Biochemist: What is the target, and where is the site?

Structural biologist: It is a DUF4908 domain-containing protein from Brevundimonas, possibly just one domain of it. The site spans a helix and the neighboring strand and loops.

Biochemist: Here is the target sequence: MLAPTPSLAQRGANAQAEDSRSLRERFASQSLPQTARYQASNGTSFVLDRSGSRPLMRFDNSSEVWSLRPVPAPAGDVLYRNDAGDLVLRVTRNGGLTLFTPQSPGGIPVSVAGSADRLSPPPMSVMQLTSFLMAQSHALLRALGRPVLIDAPEITPGNEAVYADAAATAVEAVQRMTRSRNLRPEAMRLRQIIIREGSRPDVSFNGAVLLITVVPSRGVEGRPSSARIVRAFSMRP

And the starting design, a 73-residue minibinder: MEDPDDEEIIEIAEKILRRMLQLVKRLLKQSGNTGTFKTIMEQIKPLFIAFVKPASGDDDDDDPEFDLILFRL

Predicted complex (target, then binder):
């Protein structure tokens, strides 16, 4: 009657796999749409796209797409956290959705405000990438008072959109830093951005060069968020 | 650190343009697309001029340094 169970390590690994699948099933079975636009009473709006392997989110005032990780919480709630560990959304078991931002750290309810397309980057040509990187370097000239080289020395064909996304995310992070008295001095040290491919997403800053490692096969999940990029400027090498 | 002067900004812009052209050449070679260097250069030139031109003035873009930078590329 009391048969031995598999080892705790094996049982733990199986439970994690089952929990991940169960979380996706709960999201699919809830009344939430797969992809929709949401709005809070303070005017904040965003798209949440749950159609892929990870929830993706983009605020209407930003080009950055966030990859979110579902985490179970008490009472059947699910938390969505970004790659820096910040709480971004809470989904209650009855389908309610709460947004967390630095301006609303206690959360603000949101509701469906319309339909939206999936958050999938379109393919990008070499010429489109080149024009885009020049525009991003120019945006940094305006924000910092000096041009910044955005370089991709090991780019492979077919990954142009991934590199554009990483560049845009970094530039938006730096622009945000320049508008903060506390962070502007760190942003003003930037001289170069290098984007490369690797086995895991990463970002580091050595006091002059911001090095961003992307994993193109993982899409948005393979690109460090602006939250991680901002943190890199404050870390010692 | 002090803000860069105009000559330093132009030098950095030239480096940026060289690296972008190297990126384009490498990706076109790897993809086998051979027909677009002239078109790419024509599309890049206005972006580069806007990059080095002072803020939204009404002046023409007849700054001789722009032509010198493009020639050295």
């Amino acid at each position: 009657m009391l048969a031995p169970t598999p080892s705790l390590a094996q049982r733990g690994a199986n439970a994690q796999a089952e929990d991940s699948r169960s979380l996706r099933e709960r999201f699919a079975s809830q009344s939430l749409p797969q992809t929709a636009r949401y709005q809070a009473s303070n005017g904040t709006s965003f798209v949440l796209d749950r159609s892929g392997s990870r929830p993706l989110m983009r605020f209407d005032n930003s080009s950055e797409v966030w990859s979110l990780r579902p985490v179970p919480a008490p009472a059947g709630d699910v938390l969505y956290r970004n790659d820096a560990g910040d709480l971004v959304l809470r989904v209650t078991r009855n389908g309610g959705l709460t947004l967390f931002t630095p301006q609303s750290p206690g959360g603000i309810p949101v509701s469906v405000a319309g339909s939206a397309d999936r958050l999938s980057p379109p393919p990008m040509s070499v010429m489109q990438l080149t024009s885009f990187l020049m525009a991003q370097s120019h945006a940094l000239l305006r924000a910092l008072g000096r041009p910044v080289l955005i370089d991709a020395p090991e780019i492979t064909p077919g990954n142009e959109a991934v590199y554009a996304d990483a560049a845009a995310t970094a530039v938006e992070a730096v622009q945000r830093m320049t508008r903060s008295r506390n962070l502007r001095p760190e942003a003003m040290r930037l001289r170069q951005i290098i984007i490369r491919e690797g086995s895991r997403p990463d970002v580091s800053f050595n006091g002059a060069v911001l090095l961003i490692t992307v994993v193109p096969s993982r899409g948005v999940e393979g690109r460090p968020s602006s939250a991680r990029i901002v943190r890199a400027f404050s870390m010692r090498p | 650190m002090e803000d860069p002067d105009d000559e330093e900004i132009i030098e950095i812009a030239e480096k940026i343009l060289r690296r972008m052209l190297q990126l384009v050449k490498r990706l076109l070679k790897q993809s086998g697309n051979t027909g677009t260097f002239k078109t790419i250069m024509e599309q890049i030139k206005p972006l580069f001029i806007a990059f080095v031109k002072p803020a939204s003035g009404d002046d023409d873009d007849d700054d001789p340094e722009f032509d010198l930078i493009l020639f050295r590329l």

How do they meet?

Structural biologist: Mainly through two binder helices. Every residue we discuss numbered above 100 is the target's, and the rest are the binder's. All structures here are modeled, so each effect on binding is a prediction, not a measurement.

Biochemist: The first round changes leucine 23 to glutamate. What happens?

Structural biologist: Leu23, in the first helix, rests against Ala152 and Ile155. The mutant ranks far worse, and no reliable complex emerges. Burying a charge among nonpolar groups is probably costly.

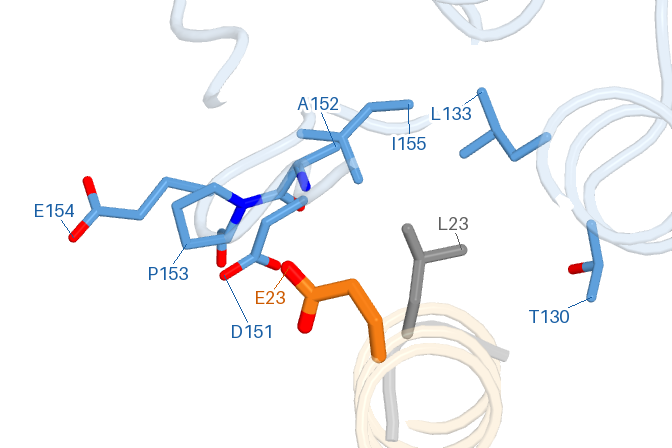
Leucine 23 to glutamate near Ala152 and Ile155, with the old side chain gray, the new one orange and target residues blue. Here and below, any dashes link polar atoms that lie close in one sampled model; the text goes by what most predictions agree on, which may be fewer bonds.

Biochemist: What about glutamate 8 to glutamine?

Structural biologist: Glu8, early in that helix, forms a salt bridge with Arg146. The mutation is predicted to impair binding. Its placement is uncertain, but a neutral amide cannot supply the same charge pairing.

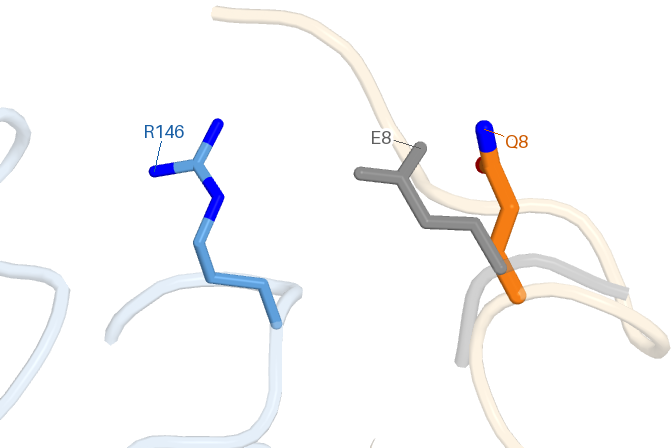
Glutamate 8 to glutamine beside Arg146.

Biochemist: And isoleucine 16 to leucine?

Structural biologist: Ile16, midway along the first helix, lies against Pro147, Val148 and Leu149. Predicted binding is reduced, with no trustworthy pose to inspect. Both side chains are hydrophobic, so shape may be responsible.

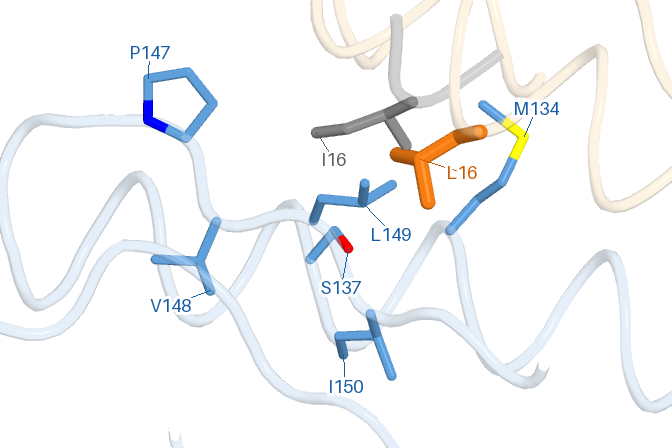
Isoleucine 16 to leucine near Pro147, Val148 and Leu149.

Biochemist: How does isoleucine 44 to leucine fare?

Structural biologist: Ile44, in the second helix, touches Met127 and Thr130. This design ranks better and becomes the baseline. Leu44 trades Met127 for Met134, and binder Ala50 now meets His138. Branching farther from the backbone may fit the target's helix better.

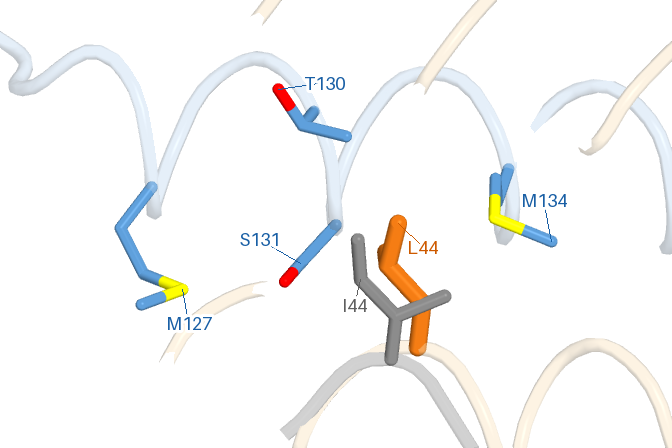
Isoleucine 44 to leucine near Met127, Thr130 and Met134.

Biochemist: Next, methionine 20 to glutamate with phenylalanine 51 to tyrosine?

Structural biologist: Met20, in the first helix, contacts Thr130, Leu133 and Met134. Phe51, in the second, covers Met134, Ser137, His138 and Pro147. Together the mutations are predicted to destabilize the complex greatly, leaving no dependable pose. I suspect the charge in Met20's greasy surroundings, though this round cannot separate the two.

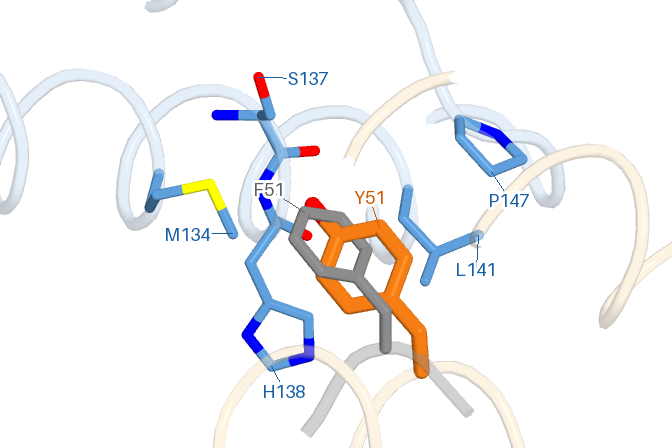
Phenylalanine 51 to tyrosine near Met134, Ser137, His138 and Pro147.

Biochemist: What does isoleucine 12 to valine do?

Structural biologist: Ile12, in the first helix, sits on Pro147. Predicted binding is sharply reduced. Val12 still touches Pro147, but the Glu8 salt bridge to Arg146 disappears, as does Met20's contact with Met134. In this baseline, trimming the side chain may shift the helix.

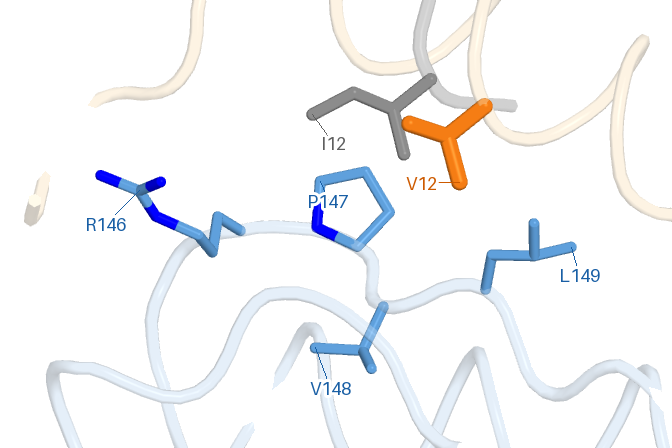
Isoleucine 12 to valine near Arg146 and Pro147.

Biochemist: Methionine 20 to alanine, plus phenylalanine 48 to histidine?

Structural biologist: Met20 lies on Thr130, Leu133 and Met134, while Phe48, in the second helix, only grazes Met134. The pair ranks much worse. Ala20 keeps just Met134, His48 makes little contact, and Leu23 loses Ile155. Alanine probably leaves a gap, although histidine could also disturb the binder's own packing.

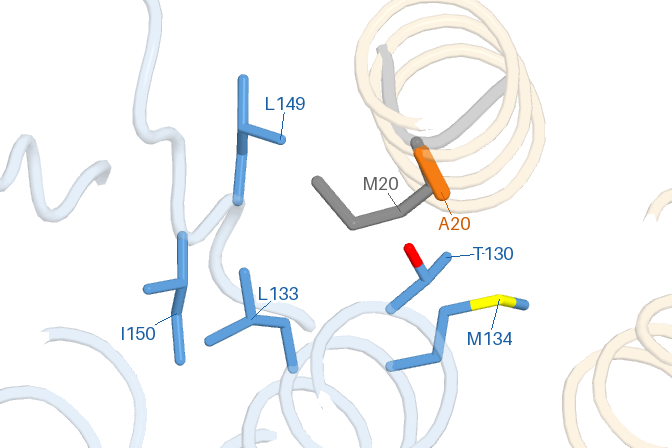
Methionine 20 to alanine near Thr130, Leu133 and Met134.

Biochemist: What about isoleucine 9 to tyrosine?

Structural biologist: Ile9, in the first helix, touches Pro147. Predicted binding is essentially unchanged, so the baseline keeps isoleucine. The ring also reaches Leu141, but Arg26 loses a hydrogen bond to the Pro153 backbone. Gains and losses may cancel.

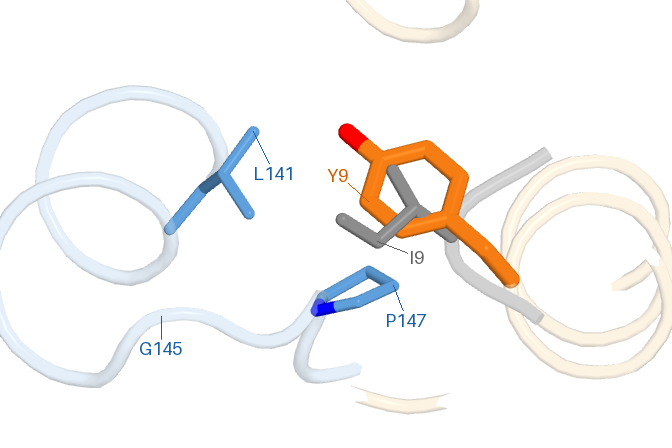
Isoleucine 9 to tyrosine near Leu141 and Pro147.

Biochemist: And glutamine 43 to isoleucine with leucine 44 to glutamine?

Structural biologist: In the second helix, Gln43 contacts Met127, and Leu44 contacts Thr130 and Met134. The combination is expected to hurt. Ile43 retains Met127, whereas Gln44 merely brushes Thr130. Losing hydrophobic cover over Met134 is a plausible cause.

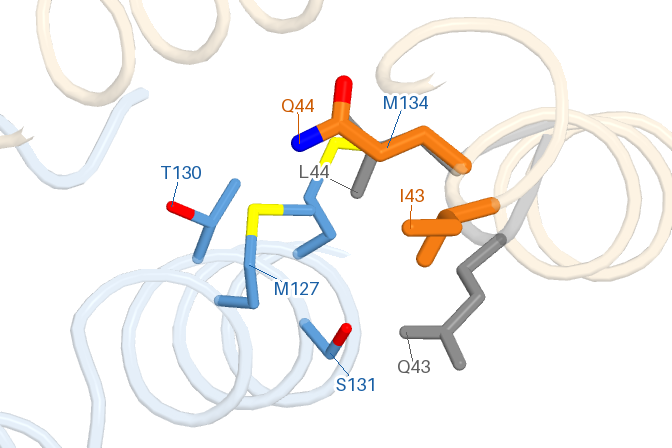
Glutamine 43 to isoleucine and leucine 44 to glutamine near Met127, Thr130 and Met134.

Biochemist: How about isoleucine 16 to glutamine with phenylalanine 51 to tyrosine?

Structural biologist: Ile16 currently touches Pro147 and Leu149, and Phe51 touches Met134, Ser137, His138 and Pro147. These mutations are predicted to improve binding, and both enter the baseline. Gln16 hydrogen-bonds to Ser137 and the Ile150 backbone. Tyr51 also bonds to Ser137 and extends to Leu141. Polar groups with well-placed partners probably repay the cost of leaving water, though neither mutation can be credited alone.

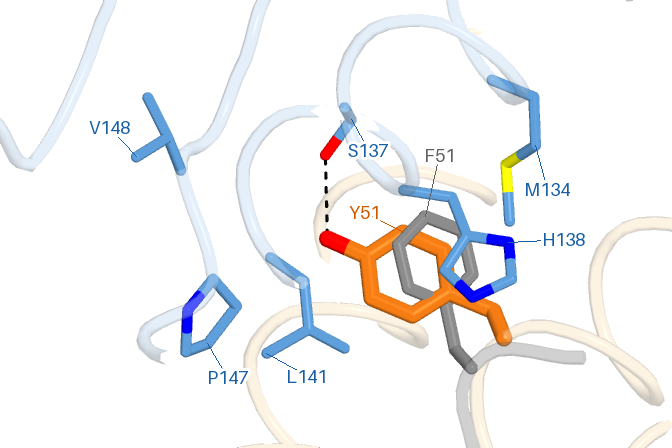
Phenylalanine 51 to tyrosine near Ser137, His138 and Leu141.

Biochemist: Now isoleucine 12 to valine with proline 54 to aspartate?

Structural biologist: Ile12 rests on Pro147, while Pro54, in the loop after the second helix, has no consistent target contact. The design ranks about the same, and neither mutation is kept. Val12 holds Pro147 and Asp54 hydrogen-bonds to His138, but Tyr51 loses Met134 and Pro147. The new bond may offset those losses, or valine may cost less in this baseline.

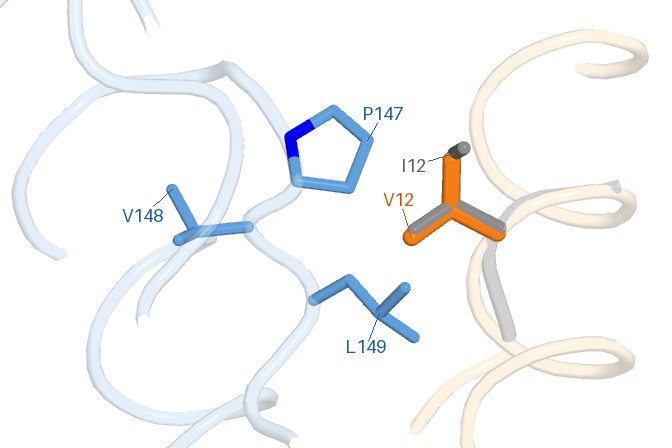
Isoleucine 12 to valine near Pro147 and Leu149.

Biochemist: Glutamine 16 to phenylalanine, with tyrosine 51 to arginine?

Structural biologist: Both existing residues hydrogen-bond to Ser137, and Gln16 also bonds to the Ile150 backbone. This pair is predicted to impair binding severely, and no credible pose results. Phenylalanine cannot make those bonds, and arginine replaces a ring with a flexible, charged chain. Either could be responsible.

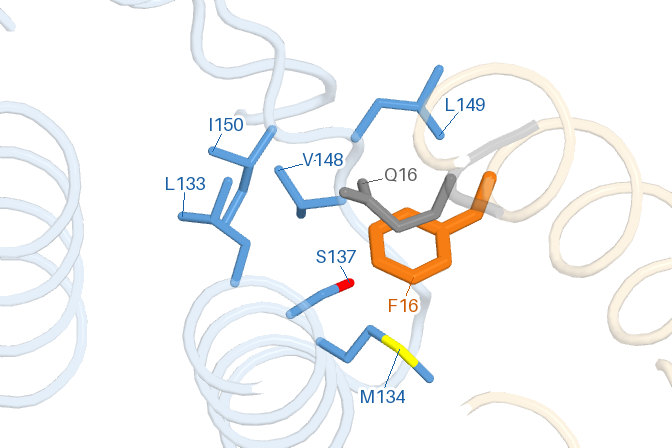
Glutamine 16 to phenylalanine near Ser137 and Ile150.

Biochemist: What of leucine 47 to valine with tyrosine 51 to methionine?

Structural biologist: Leu47, in the second helix, meets Ser131 and Met134. Tyr51 spans Met134, Ser137, His138, Leu141 and Pro147. The mutant ranks worse. Val47 keeps only Met134, Met51 keeps only Ser137 and His138, and neither Gln16 nor Met51 hydrogen-bonds to Ser137. Thinner packing and lost bonds probably both contribute.

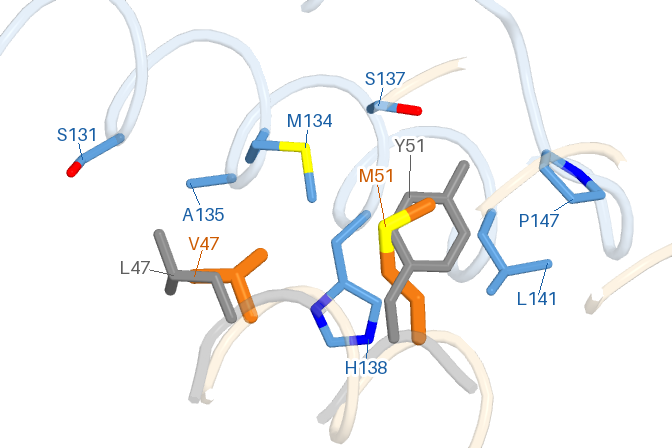
Leucine 47 to valine and tyrosine 51 to methionine near Ser131, Met134 and Ser137.

Biochemist: And leucine 23 to glutamate with arginine 26 to lysine?

Structural biologist: Leu23 now lies against Leu129 and Ile155, and Arg26, a turn further along, against Glu154. Predicted binding is greatly reduced. Glu23 abandons those hydrophobic partners for Pro153 and a hydrogen bond to the Glu154 backbone, while Lys26 forms a salt bridge with Glu154. These polar contacts apparently cannot replace leucine's packing, consistent with the first round.

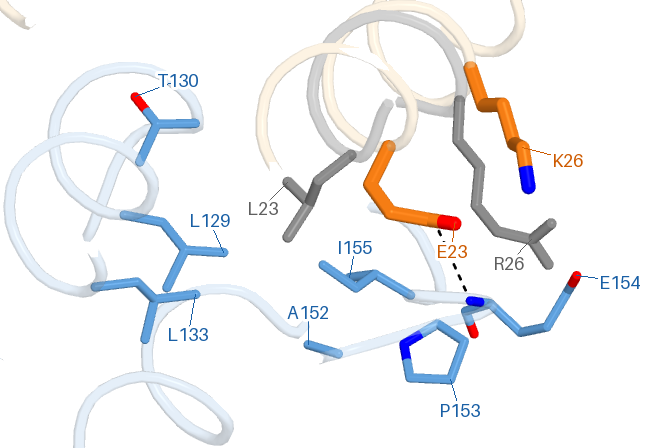
Leucine 23 to glutamate and arginine 26 to lysine near Leu129, Glu154 and Ile155.

Biochemist: What if leucine 23 goes to methionine and leucine 44 to methionine?

Structural biologist: Leu23 touches Leu129 and Ile155, and Leu44 touches Thr130. The swaps are predicted to destabilize the complex. Met23 adds Thr130 and Leu133, and Met44 keeps Thr130, yet Gln16 loses its bond to Ser137. Longer, more flexible chains may nudge the helices out of place despite the wider contact.

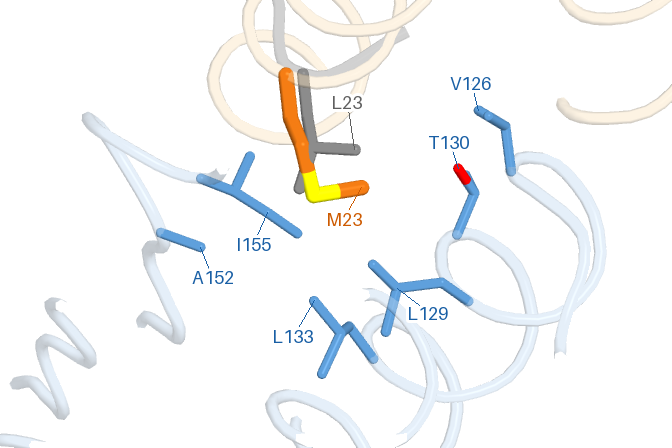
Leucine 23 to methionine near Leu129, Thr130, Leu133 and Ile155.

Biochemist: Arginine 26 to glutamine, with phenylalanine 48 to leucine?

Structural biologist: Arg26 leans on Glu154 and Phe48 on Met134. This is expected to hurt considerably. Gln26 hydrogen-bonds to the backbone of Pro153 and Ile155, but Leu48 scarcely reaches Met134, and the bond from Gln16 to Ser137 goes. Losing the positive charge or the ring may matter, though the contacts don't explain so large a drop.

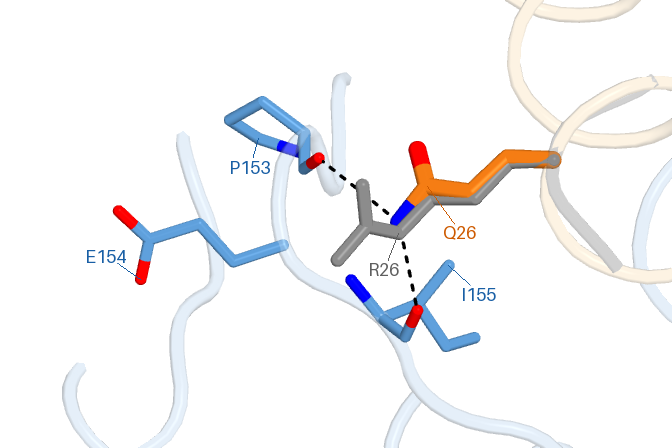
Arginine 26 to glutamine near Pro153, Glu154 and Ile155.

Biochemist: How do isoleucine 12 to leucine and tyrosine 51 to histidine fare?

Structural biologist: Ile12 contacts Pro147, and Tyr51 covers the patch around Ser137, hydrogen-bonding to that serine. The design ranks far worse. Leu12 keeps Pro147, but His51 touches only Met134, and the Glu8 salt bridge to Arg146 breaks. The smaller ring probably underfills the patch, and leucine may shift the first helix.

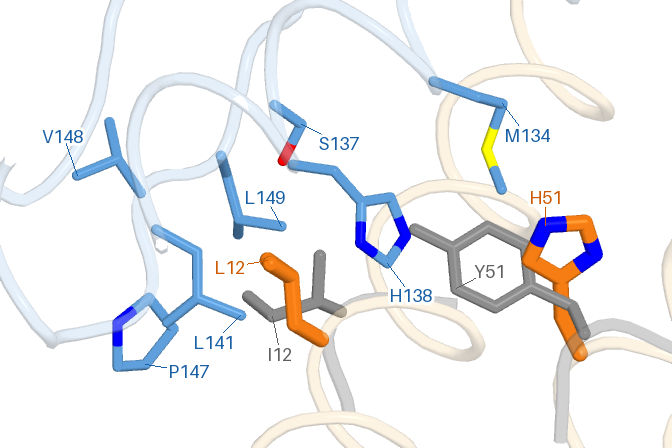
Isoleucine 12 to leucine and tyrosine 51 to histidine near Met134, Ser137 and Pro147, with the old binder overlaid on the new pose.

Biochemist: And isoleucine 12 to valine with valine 24 to alanine?

Structural biologist: Ile12 sits on Pro147, and Val24, in the first helix, on Val126 and Thr130. The pair is predicted to stabilize the complex and becomes the baseline. Val12 touches both Pro147 and Leu149. Ala24 makes little contact, but binder Leu28 reaches Val126, and Leu44 regains Met134. Trimming both positions may let the helix settle more evenly. Val12 alone ranked far worse in an earlier baseline, so its effect seems to depend on context.

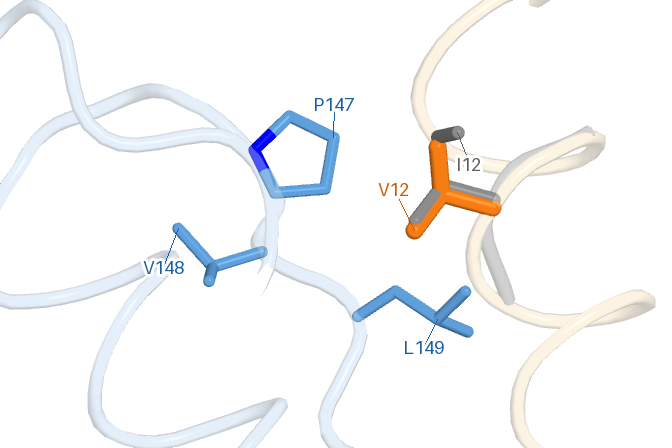
Isoleucine 12 to valine near Pro147, Val148 and Leu149.

Biochemist: Which design is best overall?

Structural biologist: That last one, carrying Val12, Gln16, Ala24, Leu44 and Tyr51. It ranks far better than the start, and its interface is modeled with confidence.

Its sequence is: MEDPDDEEIIEVAEKQLRRMLQLAKRLLKQSGNTGTFKTIMEQLKPLFIAYVKPASGDDDDDDPEFDLILFRL

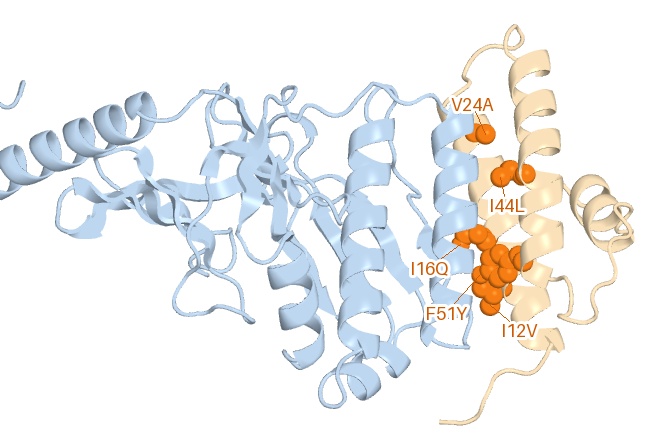
The whole final complex, with the target pale blue, the binder pale orange and side chains that differ from the start as orange spheres.

Biochemist: So what does this target want from a binder?

Structural biologist: The predictions favor a hydrophobic face with precisely placed polar groups. Met20, Leu23, Leu44, Leu47 and Phe48 cover the target's helix from Leu129 to Met134, with Leu23 also reaching Ile155. Gln16 and Tyr51 together provide hydrogen bonds to Ser137, and Gln16 also engages the Ile150 backbone. An acid at position 8 pairs with Arg146, while the retained Arg19 and Arg26 meet Asp151 and Glu154. Small side chains at 12 and 24 are favored together in this setting, and position 9 tolerates a ring.

The predictions argue against neutralizing Glu8, putting a charge at 23, or shrinking position 12 on its own in the earlier setting. More tentatively, because the mutations came in pairs, they disfavor a charged or tiny residue at 20, glutamine at 44, and giving up the large aromatic rings at 48 and 51.